# Side-chain replacements in a minibinder against Portal protein B

The binder covers a largely hydrophobic surface of Portal protein B, formed by helices near the start of the target chain, the loops around them and a neighboring patch of strands edged with arginines. The binder has 79 residues in three helices. Every structure and outcome here is a computational prediction, and none comes from a binding experiment.

Target sequence (possibly one domain of the protein): MNDAVANIPQPADGKSLTPDDVRPMLEQMVKEAVSHIHVPRDGRDYDPDVLQKAVLDAVSALPAPQDGRDATALEILPAIDDQKSFPRGTYATHQGGLWRAYEKTHGMRGWECLVDGVADIDVSMTGERLFSVVVRQSSGQRTEKTFSLPVMLYRGVFRAGETYHPGDTVTWGGSLWHCNSMTEDKPGEAHSSAWTLAAKRGRDAGGGK

Starting binder: SSGYEAYKARIFEALVFLFLEVLQIMSDRRDKLDPETKKELADIVLEQLQKVSEAFPAEKYQKKVRLLSAIARFLGSNN

Each mutant is compared with the parent sequence, meaning the best design up to that point.

## Mutant 1: R29V

Binder R29, in helix 1, rests against P63 in a target loop. Replacing it with valine is strongly disfavored by the calculation, and R29 stays. No reliable binding arrangement emerges, so the reason is a guess: valine may be too short to reach the loop, and its β-branched shape suits helices poorly.

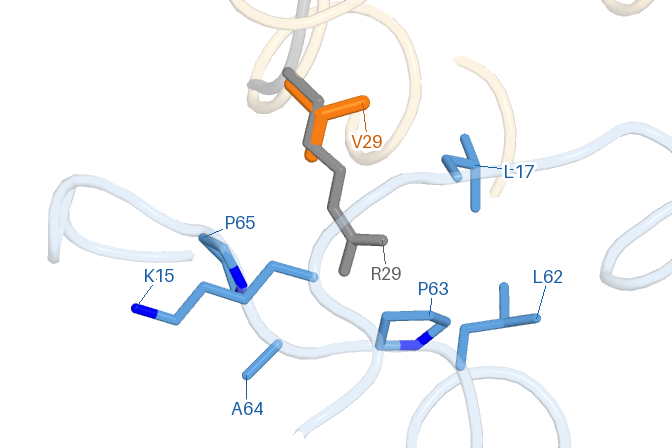
R29V laid onto the parent's pose near target L17, L62 and P63, with the old side chain gray, the new one orange and target residues blue. Only one of the repeated predictions is pictured each time, with dashes for its possible hydrogen bonds; the text goes by what most predictions agree on, which may be fewer bonds.

## Mutant 2: F74W

Tryptophan replaces binder F74, which lies in helix 3 against L114 on a target strand. The calculation disfavors this mutant, and the parent sequence stands. The binder cannot be placed with confidence, perhaps because the larger indole ring does not fit the space phenylalanine occupies.

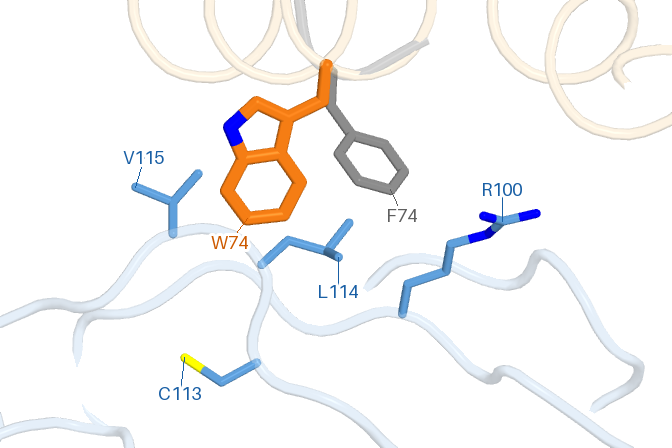
F74W laid onto the parent's pose, with target R100, C113, L114 and V115.

## Mutant 3: D28N

Binder D28, in helix 1, only grazes target R69. With asparagine here the calculation shows no real preference, so D28 is kept. N28 brushes target A71, and binder R29 adds a contact with target P65. The charge at this peripheral position appears to matter little.

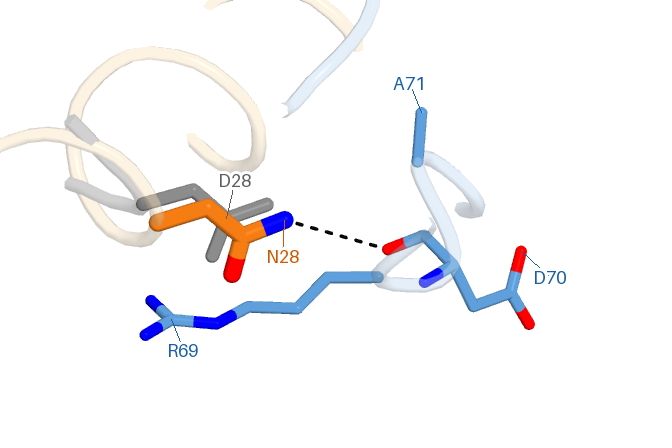
D28N beside target R69, D70 and A71.

## Mutant 4: F17N

The ring of binder F17, in helix 1, covers V55 and L56 on a target helix. Asparagine in its place is disfavored and is not carried forward. There is no dependable model of the complex, but a small polar amide is probably a poor partner for these hydrophobic side chains.

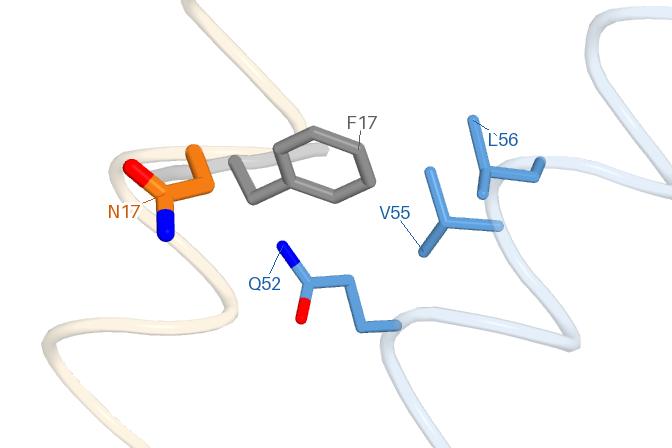
F17N laid onto the parent's pose, with target Q52, V55 and L56.

## Mutant 5: L41W

Binder L41, in helix 2, nestles among target L17, P19 and V22. Its replacement by tryptophan is disfavored by the calculation, so leucine remains. The mutant's placement is uncertain. Both residues are hydrophobic, which points to bulk or shape as the likely problem.

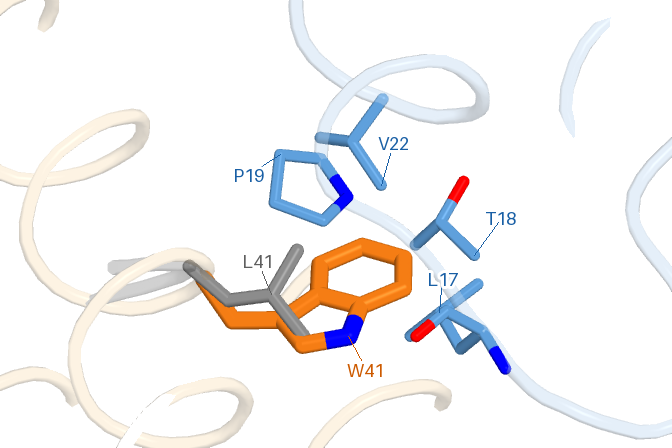
L41W laid onto the parent's pose, with target L17, T18, P19 and V22.

## Mutant 6: E40W

Binder E40, next door in helix 2, touches target P19 and here becomes tryptophan. The calculation favors the parent sequence, which is retained. With no trustworthy pose, contacts cannot explain the result, although losing a negative charge near target R23 may contribute.

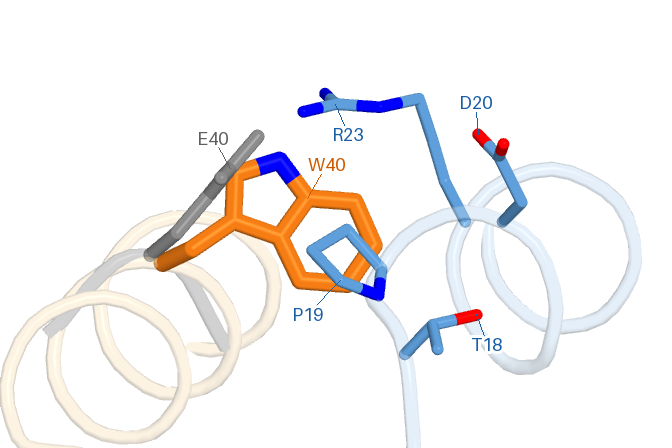
E40W laid onto the parent's pose, with target P19, D20 and R23.

## Mutant 7: I25Q

Glutamine replaces binder I25, which contacts target L17 and L62 from helix 1. This mutant is favored by the calculation and becomes the parent sequence.

Q25 still touches both leucines and adds a hydrogen bond to the backbone of target P63. Elsewhere, binder L67 gains target T93, while binder L33 loses target L17. Loops often leave backbone groups free, and glutamine plausibly suits this one because its methylenes preserve the packing while its amide reaches the backbone.

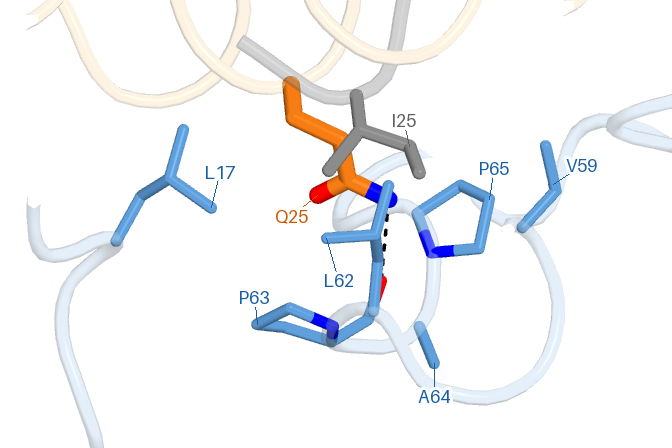
I25Q among target L17, V59, L62 and P63.

## Mutant 8: S27E

Binder S27, in helix 1, hydrogen bonds to R100 on the target's strands. The calculation favors glutamate in its place, and E27 joins Q25 in the parent sequence.

E27 forms a salt bridge with target R100, hydrogen bonds to target Y91 and lies against target G89. Binder R29 trades its contact with target P63 for a hydrogen bond to the backbone of target A64. Glutamate's reach and charge seem to suit this basic patch, enough to outweigh any repulsion as binder R30 comes close to target R88 and R100.

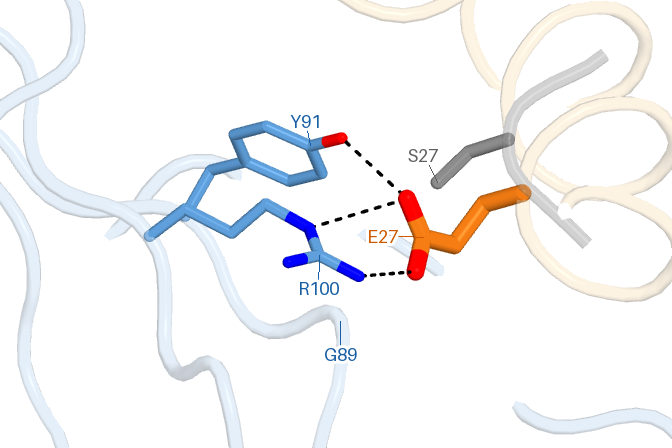
S27E with target G89, Y91 and R100.

## Mutant 9: M26V

Binder M26, in helix 1, makes only glancing contact with target L17. Valine here is disfavored, and methionine stays. V26 touches that leucine just as lightly, and binder Q48 gains target V30, but binder E27 loses its hydrogen bond to target Y91. The cost may therefore be indirect, with a β-branched residue disturbing the helix that positions E27.

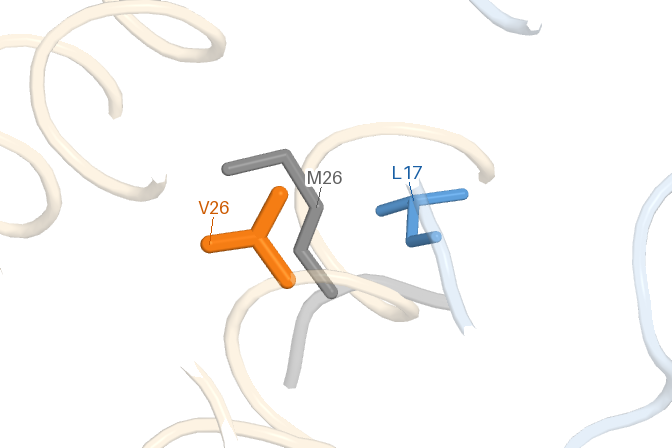
M26V beside target L17.

## Mutant 10: L18D

Aspartate replaces binder L18, a helix 1 residue surrounded by target M25, L26, M29 and V55. The calculation disfavors the replacement, and it is dropped.

Of those partners, D18 keeps only M29, and the binder shifts. Binder Y7 and R10 leave target P48, and R10 loses its salt bridge with target D49 while picking up target V115. Burying a carboxylate among hydrophobic side chains is costly, which probably drives the rearrangement.

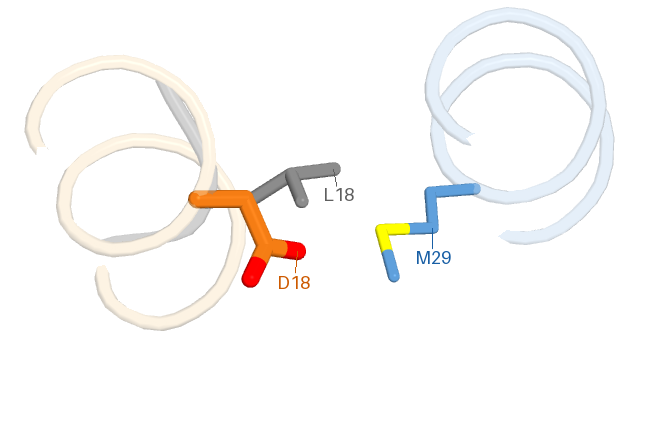
L18D with target M29, the parent binder laid onto the mutant's pose.

## Mutant 11: F74W

In the current parent sequence, binder F74 contacts target R100 as well as L114. Tryptophan is disfavored in this background too, so F74 remains.

The binder moves, and W74 meets target L149 and V151 instead. Helix 1 gives up contacts with target P48 and D49 and makes others with target G96, L98 and V115. Both tests are consistent with a site too tight for the larger ring.

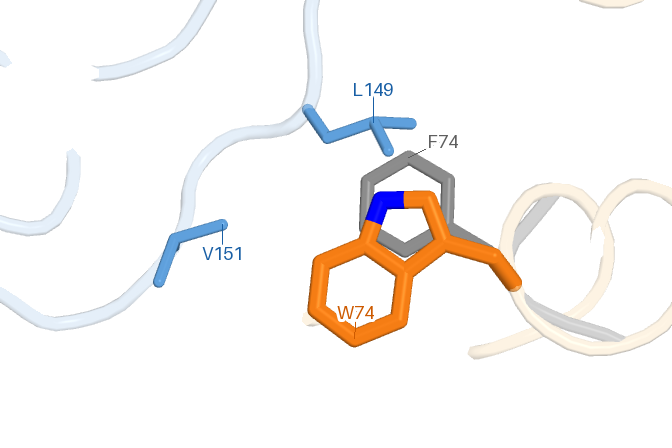
F74W with target L149 and V151, the parent binder laid onto the mutant's pose.

## Mutant 12: E21A

Binder E21, in the middle of helix 1, sits against target V59. Shortening it to alanine is strongly favored by the calculation, and A21 enters the parent sequence.

A21 keeps the contact with target V59. Binder F17 and L20 now reach target A73, and the backbone of L20 hydrogen bonds to that of target L74. A likely reading is that the long, charged glutamate is ill suited to this nonpolar spot, and that removing it lets the target loop settle against the helix.

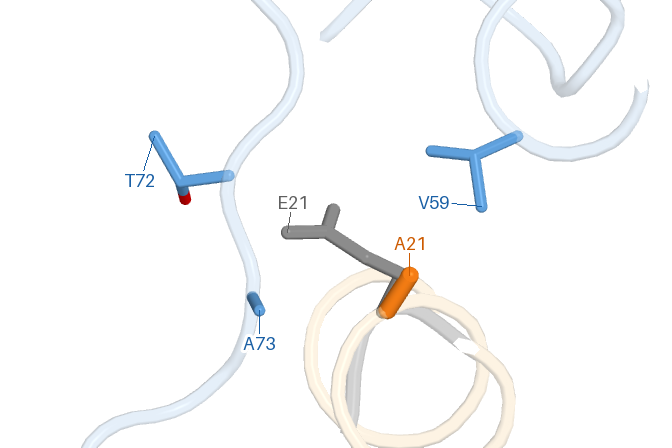
E21A with target V59, T72 and A73.

## Mutant 13: Y4F

Binder Y4, early in helix 1, hydrogen bonds to the backbone of target I37 and touches target P40. The calculation is essentially indifferent to its replacement by phenylalanine, so Y4 stays. F4 lies against target I37, H38 and V39, and binder V22 gains target L26. The new packing may offset the loss of the hydroxyl's hydrogen bond.

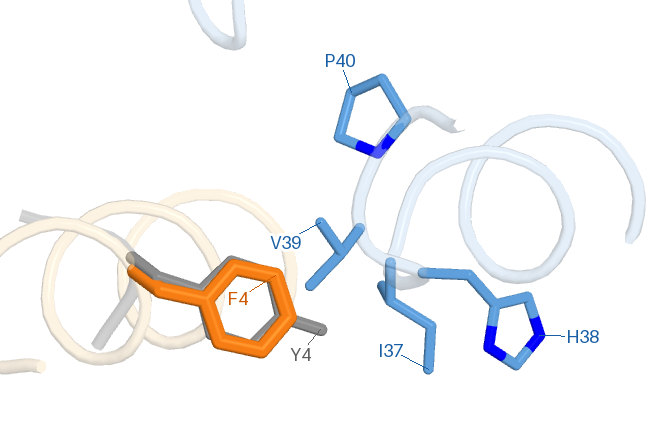
Y4F with target I37, H38, V39 and P40.

## Mutant 14: L23F

Phenylalanine replaces binder L23, a helix 1 residue that just skims target L74. The mutant comes out about level with the parent sequence and is not adopted.

F23 finds no consistent partner on the target. Small changes elsewhere appear to cancel: binder F17 exchanges target A73 for L74, for example, and binder L20 gains target E75 while binder F19 loses target V30.

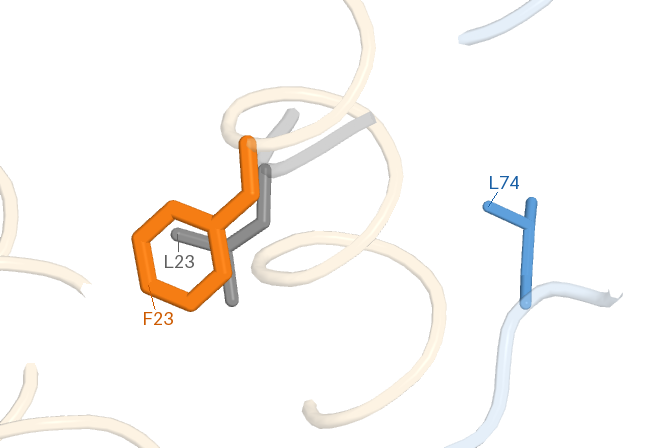
L23F near target L74.

## Mutant 15: F17I

Binder F17 now spans target V55, L56, V59 and A73. Isoleucine in its place is neither favored nor disfavored, and F17 is retained.

I17 keeps only target V55, while binder Q24 gains a hydrogen bond to the backbone of target L74, which may compensate. Taken with F17N, this suggests that hydrophobic character matters more here than an aromatic ring, though the two mutants have different parents.

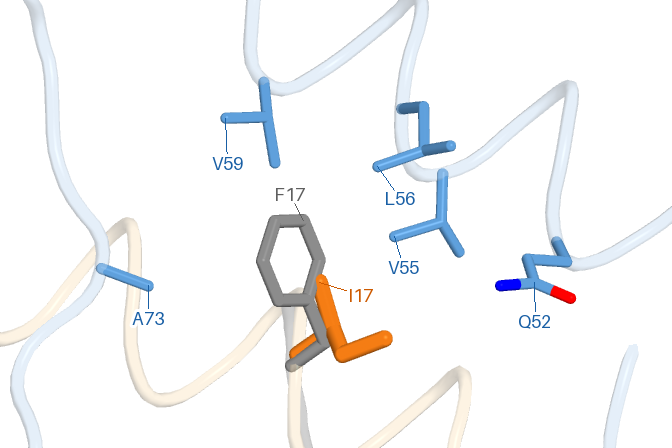
F17I with target V55, L56, V59 and A73.

## The resulting design

The best design of the series is mutant 12, which carries E21A, I25Q and S27E. The calculation strongly favors it over the starting binder and predicts its interface with confidence.

Final binder: SSGYEAYKARIFEALVFLFLAVLQQMEDRRDKLDPETKKELADIVLEQLQKVSEAFPAEKYQKKVRLLSAIARFLGSNN

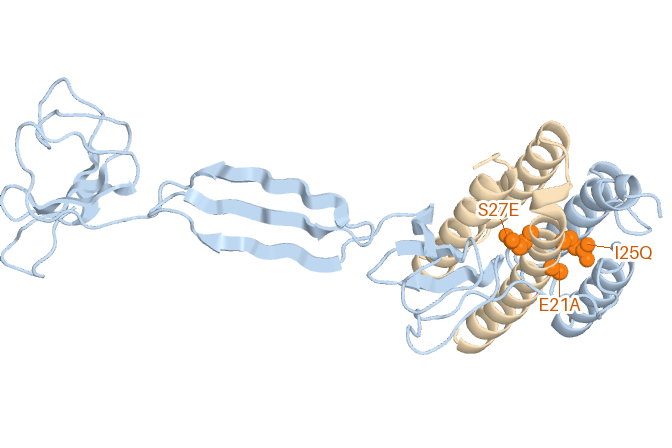
The whole final complex, with the target pale blue, the binder pale orange and the side chains that differ from the start as orange spheres.

## What this target wants from a binder

The predictions favor a hydrophobic face on helix 1, where binder I11, L15, F17, L18 and F19 meet the target's helices. Binder L41 and I44 extend that face from helix 2, while I71 and F74 in helix 3 cover the strands. Of these, only positions 17, 18, 41 and 74 are tested. Position 17 accepts phenylalanine or isoleucine, and among the residues tried, leucine is preferred at 18 and 41 and phenylalanine at 74.

Further along helix 1, the predictions favor a small nonpolar residue at 21, an amide at 25 that can reach the backbone of target P63, and a carboxylate at 27 to engage target Y91 and R100. Binder positions 4, 23 and 28 tolerate the replacements tried without benefit.

The calculation argues against polar or charged residues in the hydrophobic face (F17N, L18D), tryptophan at binder positions 40, 41 and 74, and valine at 26 and especially 29. No added aromatic bulk improves predicted binding in this series, and the largest predicted gain comes from making a side chain smaller and uncharged.